The target is a phage protein from Bacteroidota, possibly a single domain of it.

Target sequence: MPQILTQKEVTDLLGSKVGRRRKAIFFGKEIESLKKGEGLLITHKEWKDTTKLKTKPSTYYYNKYNKDSKNKILSIASVVDDYLLTKMV

Starting minibinder sequence: MRKSISEDEAVRYIRDIIQTAVDNIERIRKNNGGDDSSAETQEQIKLVVRQAIVAVRLVLDRARANS

Predicted starting complex, target first:
């Protein structure tokens, strides 16, 4: 069905919010391609260089996947200078 | 590329991996009301244990790097 938008909705869609779609989740394609029980190994350097984030992967992926899920979707372990991301579902 | 580590460092890393796995299992059990018999709970616990085993293997590989 066609959608009728109010003038406010059109303005909001033309603003920076709508013009800037949500950023892809870091390593999201790799994570989504994992089968249950498979893992992705990312070095601490790759994490820092790719994301430029100060937050840990555990906090980042909690907010993206696990926060609103009954079952944990992604489990993160820090192993020496690597992060091991394990698909739980 | 990957750094080697001493045996003492490896022991400390492995202890931390095991403690994290225990903590994660307790969280999973709490989230399911302490019912360990559910298939979903058992599956999640298995995956935590698997992750810990893989992590321990990676630490041991770093401690065994001879060259």
């Amino acid at each position: 069905m066609p959608q009728i938008l109010t003038q406010k909705e059109v303005t909001d869609l033309l603003g920076s919010k709508v013009g800037r779609r949500r950023k892809a989740i870091f390593f999201g394609k790799e994570i989504e391609s994992l089968k249950k029980g498979e893992g992705l190994l990312i070095t601490h350097k790759e994490w820092k260089d790719t994301t430029k984030l100060k937050t840990k992967p555990s906090t980042y992926y909690y907010n993206k996947y696990n926060k609103d899920s009954k079952n944990k979707i992604l489990s993160i372990a820090s192993v020496v200078d690597d992060y091991l991301l394990t698909k739980m579902v | 590329m990957r750094k080697s580590i001493s045996e003492d460092e490896a022991v400390r890393y492995i202890r931390d991996i095991i403690q994290t796995a225990v903590d994660n299992i307790e969280r999973i059990r709490k989230n399911n009301g302490g019912d360990d018999s559910s298939a979903e709970t058992q599956e999640q616990i298995k995956l935590v244990v698997r992750q810990a085993i893989v992590a321990v293997r990676l630490v041991l590989d770093r401690a065994r790097a001879n060259s």

None of these binders has been made or tested; all structures and binding effects are computed predictions.

The first variant makes the swap V59L in the binder's second helix, where valine only grazes target V79 and V80. Versus the starting design, V59L is predicted to bind worse. Leucine gets no better hold on either valine, and neighboring binder L58 loses its packing against target V79, so the extra bulk may disturb a useful contact. The starting design remains the incumbent, the best so far and the base for the next swap.

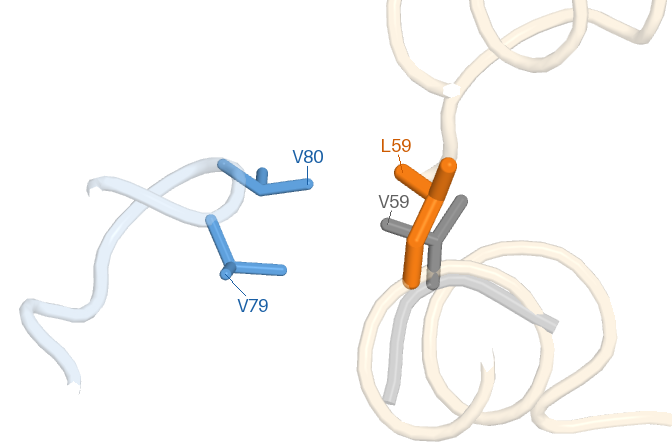
V59L beside target V79 and V80, with the old side chain gray, the new one orange and target residues blue. Here and below, any dashes link polar atoms that lie close in one sampled model; only those that persist from model to model count as bonds in the text.

V48A shortens a second-helix residue that just brushes target M88. The change is predicted to increase the binder's affinity for the target. Alanine is also marginal to M88, but binder N24 gains a hydrogen bond to target K72 and binder Q44 now packs against that lysine. A smaller side chain probably lets these neighbors settle onto the target. V48A is carried forward.

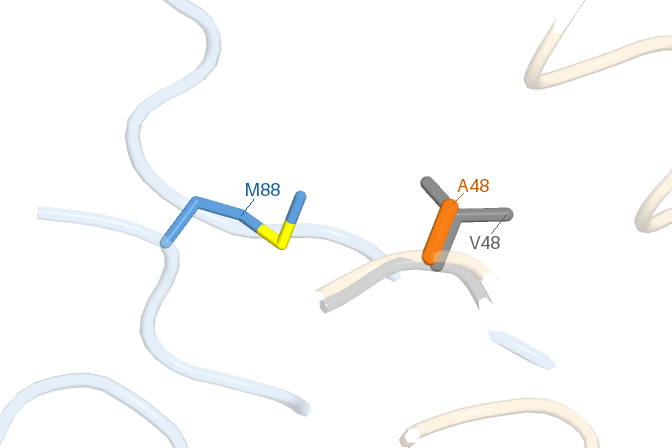
V48A shown with target M88.

A55F puts an aromatic ring on the second helix where alanine rests against target V79. The prediction is that A55F greatly weakens binding. No reliable bound arrangement emerges, so there are no new contacts to inspect. Most likely the helix lies too close to the target strand here to admit a ring. The incumbent keeps A55.

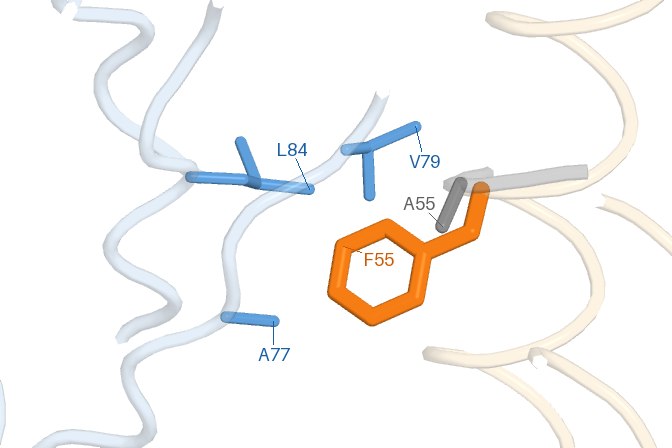
A55F shown with target A77, V79 and L84.

I5L+E40D pairs two conservative swaps: binder loop residue I5 lies against target V80, and second-helix E40 against target N71. Placed in the incumbent, the pair leaves predicted binding about where it was. Leucine keeps the V80 contact, while aspartate still meets N71 and adds a hydrogen bond to it. That bond may merely replace one with water, though the swaps are not separated. Neither is kept.

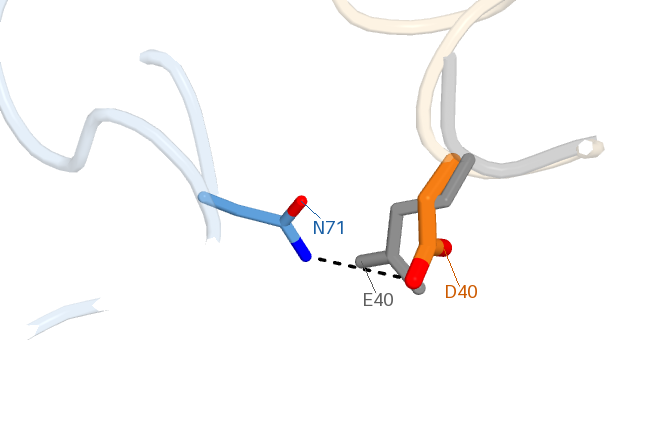
E40D shown with target N71.

L58Y replaces a second-helix leucine that sits against target L41 and V79. Given L58Y, the variant is expected to fall short of the incumbent in binding. Tyrosine retains both partners, reaches target V80 and hydrogen-bonds to target D82. However, binder R62 stops packing against V80, and binder E40 leaves target N71. The larger, more polar ring seems to win its contacts at its neighbors' expense, and leucine stays.

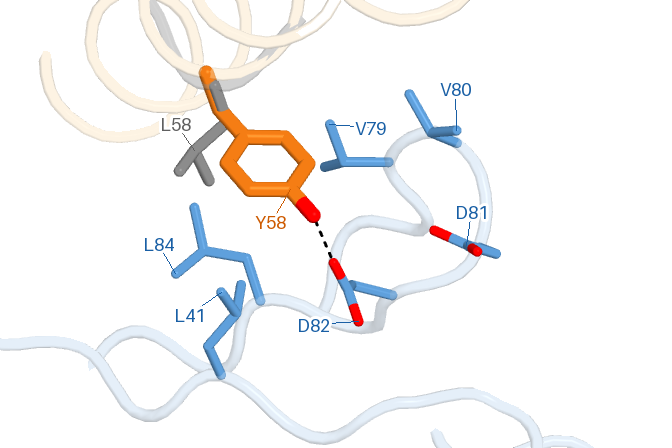
L58Y among target L41, V79, V80, D81, D82 and L84.

Q44Y alters a second-helix glutamine that touches target N71 and K72 and hydrogen-bonds to the K72 backbone. Our model estimates that it sharply diminishes binding. Tyrosine preserves those contacts and adds target M88, while binder K3, I28 and N31 pick up target V80, N71 and the K70 backbone, respectively. Against this, binder E40 loses N71, and binder Q51 loses both its packing with target A77 and its hydrogen bond to the target L84 backbone. The ring plausibly shifts the binder and unseats Q51. The swap is dropped.

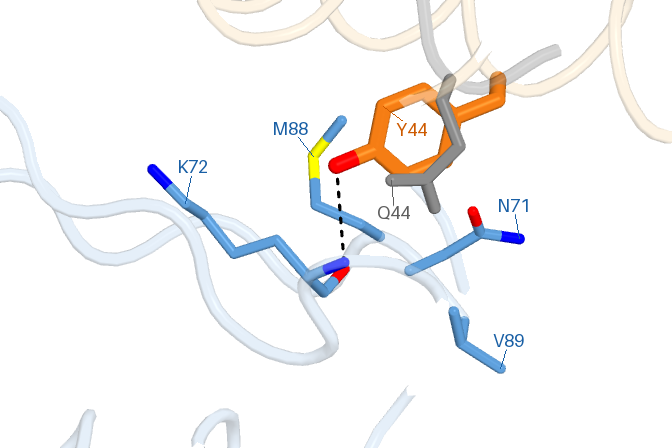
Q44Y shown with target N71, K72, M88 and V89.

K3R+S4P changes the binder's N-terminal loop, where K3 leans on target D81 and S4 has no lasting partner. Versus the incumbent, K3R+S4P is predicted to bind better. Arginine only skims target V80 and D81, proline makes no stable contact, and binder E40 loses target N71, so the contacts do not explain the gain. Proline might stiffen the loop, but neither swap can be credited alone. Both join V48A in the incumbent.

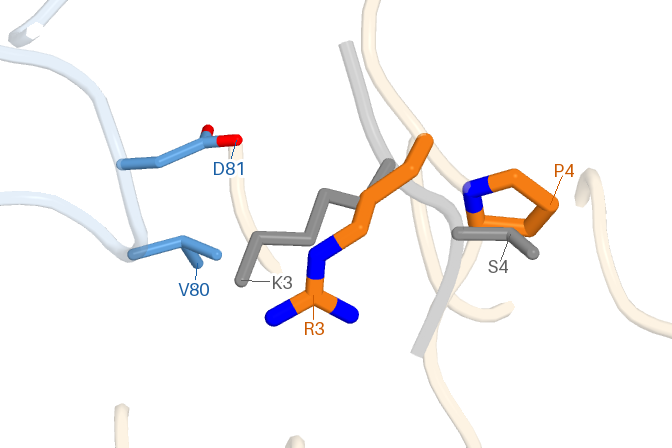
K3R+S4P shown with target V80 and D81.

L47Y exchanges the second-helix leucine that lies against target K36 and M88. The change is predicted to decrease affinity. Tyrosine keeps both partners and also reaches target G37, so no missing contact accounts for the decline. Leucine may simply fit better against the methionine and the hydrocarbon stem of the lysine, and it is retained.

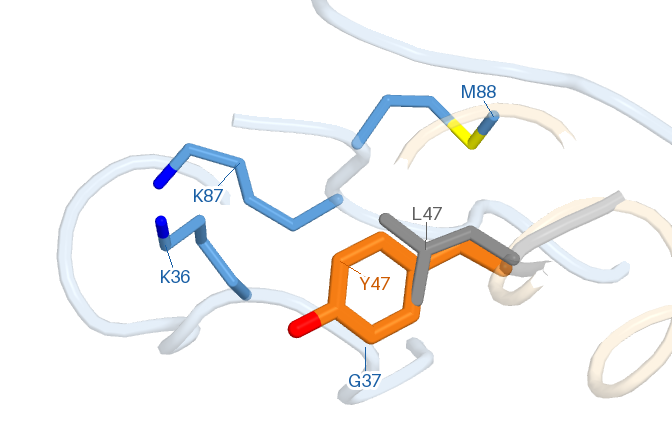
L47Y beside target K36, G37, K87 and M88.

Y13H changes the first-helix ring that rests on target V80. The expectation is that Y13H leaves binding essentially unchanged. Histidine still meets V80, and binder E40 regains target N71. A smaller ring apparently covers this valine well enough, with no need for the tyrosine hydroxyl. The incumbent keeps Y13.

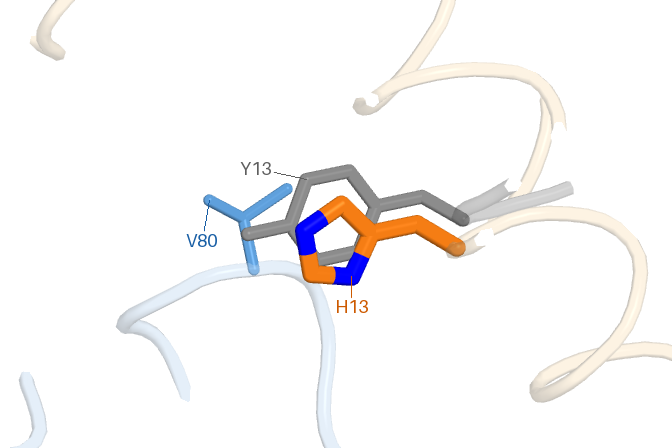
Y13H shown with target V80.

Y13H+R50L repeats that swap beside target V80 and also replaces a second-helix arginine in glancing contact with target G37. Placed in the incumbent, the pair leaves modelled binding roughly where it was. Histidine again holds V80, leucine hardly reaches G37, and binder E40 again meets target N71. Since Y13H alone behaves similarly, the charge at binder position 50 appears dispensable. Neither swap is adopted.

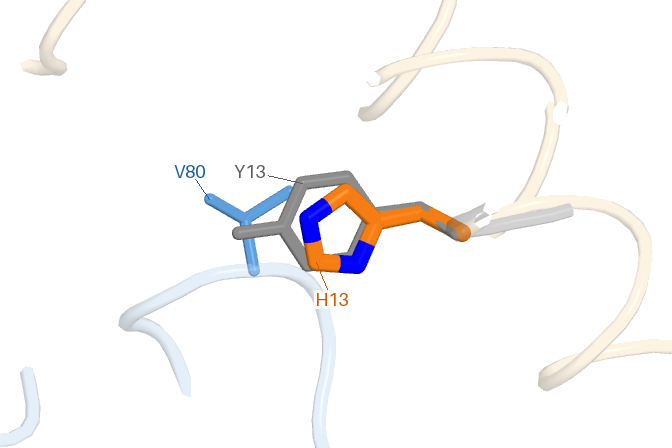
The Y13H swap of Y13H+R50L, shown with target V80.

E43D+Q44L changes adjacent second-helix residues. Binder E43 packs along target K36 and forms a salt bridge with it, while Q44 touches target N71, K72 and M88 and hydrogen-bonds to the K72 backbone. Given both swaps, the variant is expected to fall far short of the incumbent in binding. Aspartate keeps only the salt bridge, and leucine only N71. Binder N31 and N32 gain hydrogen bonds to the target K70 backbone and N71, but binder N24 and Q51 lose theirs to target S75 and the L84 backbone. Shortening the acid and removing the amide may both contribute, and the pair is set aside.

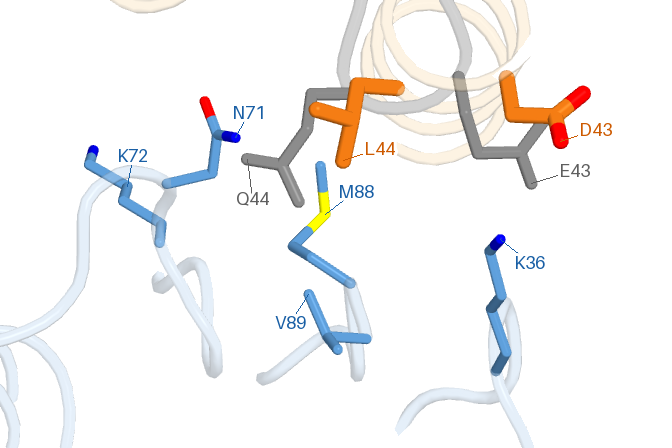
E43D+Q44L shown with target K36, N71, K72, M88 and V89.

Q44L+L47I combines the same swap at the glutamine bonded to target K72 with an isomer of the leucine that meets target K36 and M88. Our model estimates that the pair diminishes binding. Binder L44 touches target N71 and M88 but loses K72, while I47 keeps its partners and adds target G37. The hydrogen bonds from binder N31 and N32 reappear, but binder N24 loses target S75, and Q51 no longer packs against target S75 or A77. This suggests a shift toward the target loop at the expense of the strand. The incumbent stands.

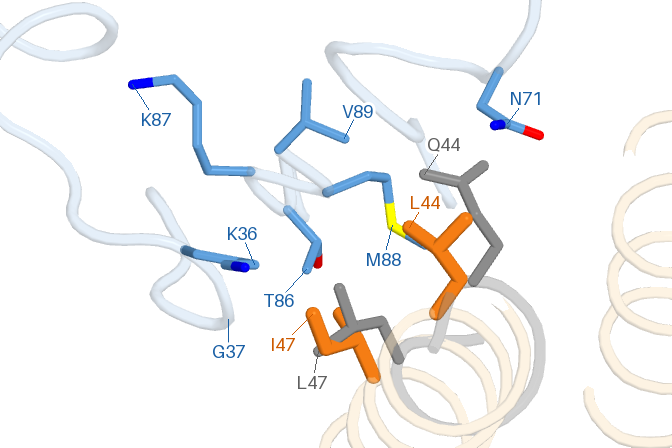
Q44L+L47I with target residues including K36, G37, N71 and M88.

L47I+R50L alters successive turns of the second helix, where L47 meets target K36 and M88 and R50 brushes target G37. Versus the incumbent, the pair is predicted to bind far worse. Isoleucine adds G37, and leucine has no persistent partner. Binder Q44 loses its packing with target K72, as does binder Q51 with target S75 and A77. Because R50L is tolerated alongside Y13H, L47I is the likelier cause. Neither is kept.

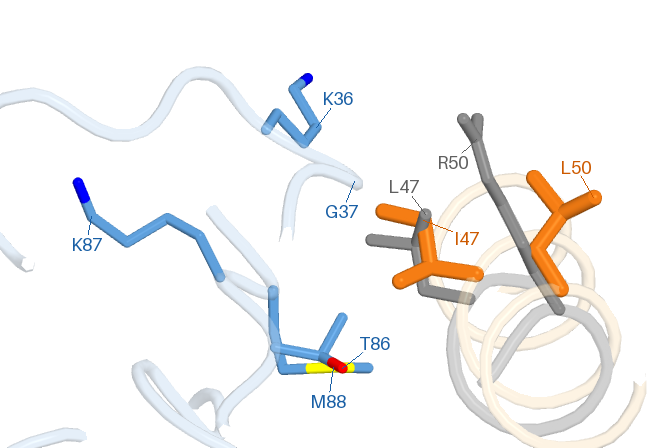
L47I+R50L shown with target K36, G37, T86, K87 and M88.

N31M+A48N changes first-helix N31, which grazes target K70, and second-helix A48, which grazes target M88. Together they are predicted to decrease affinity. Both new side chains remain peripheral, yet binder N24 loses its hydrogen bonds to target K72 and S75, and binder Q44 its packing with K72. This undoes the contacts gained with V48A and fits a need for a small residue there, although N31M may share the blame. Both are discarded.

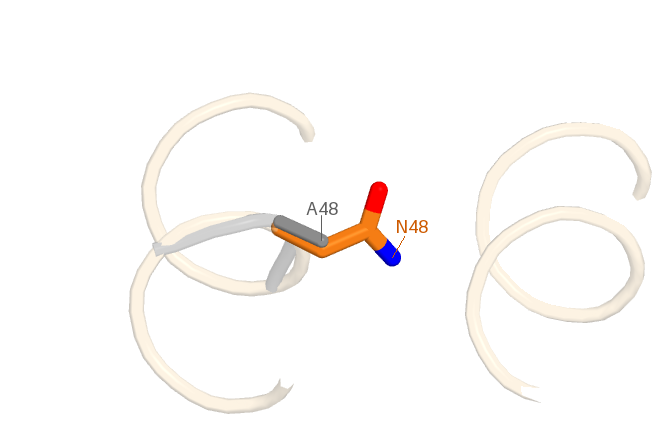
The A48N swap, with no target residue near enough to be drawn.

L47I alone moves the branch point of the side chain lying against target K36 and M88. The prediction is that it greatly weakens binding. Isoleucine keeps both and adds target G37, but binder Q44 loses its packing and backbone hydrogen bond with target K72, and binder Q51 its packing with target S75. Branching next to the backbone probably changes how the helix seats. The predicted penalty is milder in Q44L+L47I, so these effects may not simply add. L47 stays.

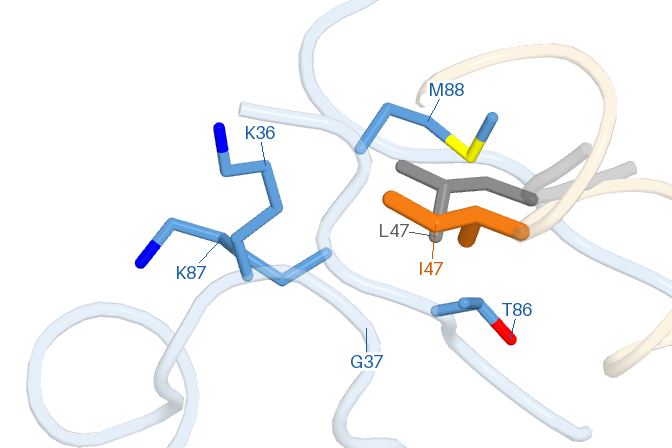
L47I beside target K36, G37, T86, K87 and M88.

N24Y+E43D replaces the first-helix asparagine that hydrogen-bonds to target K72 and S75, and shortens the glutamate paired with target K36. Placed in the incumbent, the pair shifts predicted binding very unfavorably. Tyrosine trades those hydrogen bonds for packing against target K72 and M88, while aspartate keeps the salt bridge without the packing. Binder Q44 lets go of K72, though binder E40 gains a hydrogen bond to target N71. A disrupted polar network is a plausible cause, but E43D appears in both this and another steep decline and cannot be cleared. The incumbent is unchanged.

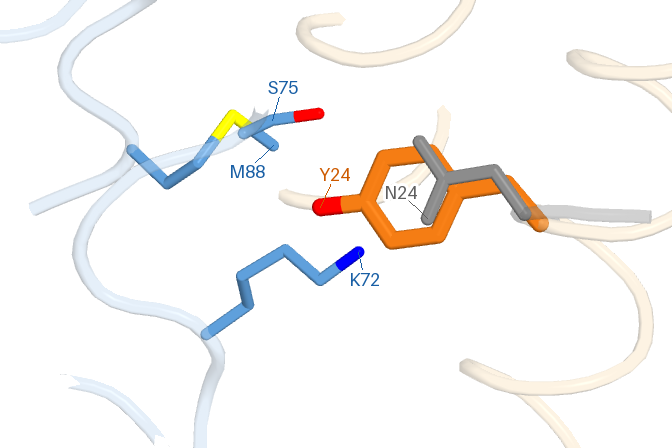
N24Y shown with target K72, S75 and M88.

R2I replaces an arginine in the binder's N-terminal loop that lies against target D82 and forms a salt bridge with it. Given R2I, the variant is expected to fall short of the incumbent in binding. Isoleucine finds no lasting contact. Binder R3 forms a salt bridge with target D81, but this apparently does not make up for the lost pairing. R2 is retained.

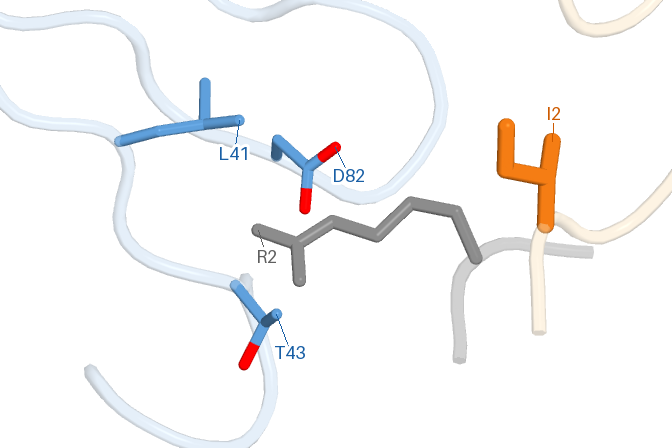
R2I shown with target L41, T43 and D82.

Y13F+R62L changes two residues that touch target V80: first-helix Y13 and second-helix R62, which also forms salt bridges with target D81 and D82. Our model estimates that the pair diminishes binding. Both replacements still meet V80, but those salt bridges vanish, while binder R2 gains packing with target L41 and binder R3 pairs with D81. As position 13 tolerates histidine, the lost charge is the likelier reason, though it is not isolated. Neither swap is kept.

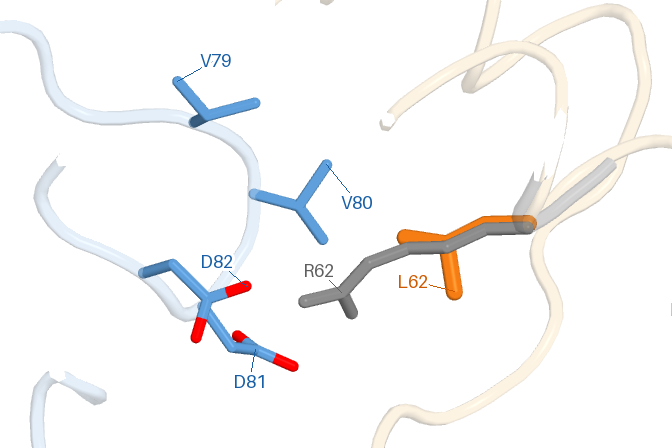
R62L beside target V79, V80, D81 and D82.

The best design overall carries K3R+S4P+V48A. It is predicted to bind far better than the start, with a confidently modelled interface.

Final sequence: MRRPISEDEAVRYIRDIIQTAVDNIERIRKNNGGDDSSAETQEQIKLAVRQAIVAVRLVLDRARANS

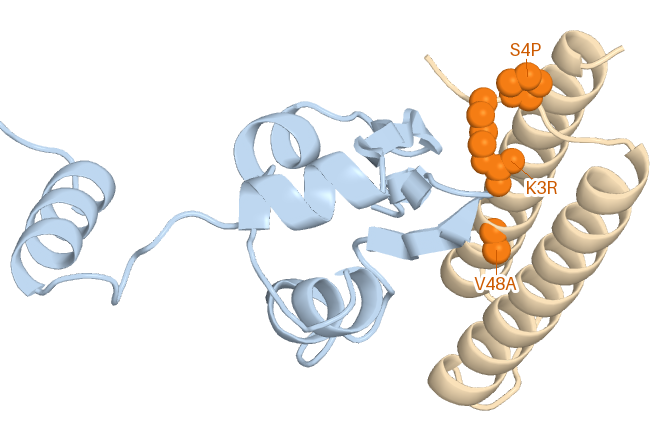
The whole final complex, with the target pale blue, the binder pale orange and the side chains changed by K3R+S4P+V48A as orange spheres.

For this target, the predictions favor a second helix seated closely against the target's strands. Binder V54, A55 and L58 supply compact hydrophobic side chains for target L84, V79 and L41, and leucine at 47 suits target K36 and M88. Amides carry the polar contacts: binder Q51 bonds to target S75, T86 and the L84 backbone, Q44 to the target K72 backbone, and N24 to target K72 and S75. Q51 and V54 are never swapped, so their roles are inferred from contacts. Positive charges at binder 2 and 62 complement target D81 and D82, while glutamate at 43 has the reach to both pair with and lie along target K36.

The predictions also favor alanine at binder 48 and the R3 and P4 pair, and allow some latitude at 5, 13, 40 and 50, with the side chains tried at 5 and 13 still covering target V80. They disfavor aromatic rings at binder 44, 47, 55 and 58, isoleucine at 47, leucine at 59, and removal of the arginines at 2 and 62. Above all, they argue against gaining a local contact by loosening the hold of binder N24, Q44 or Q51.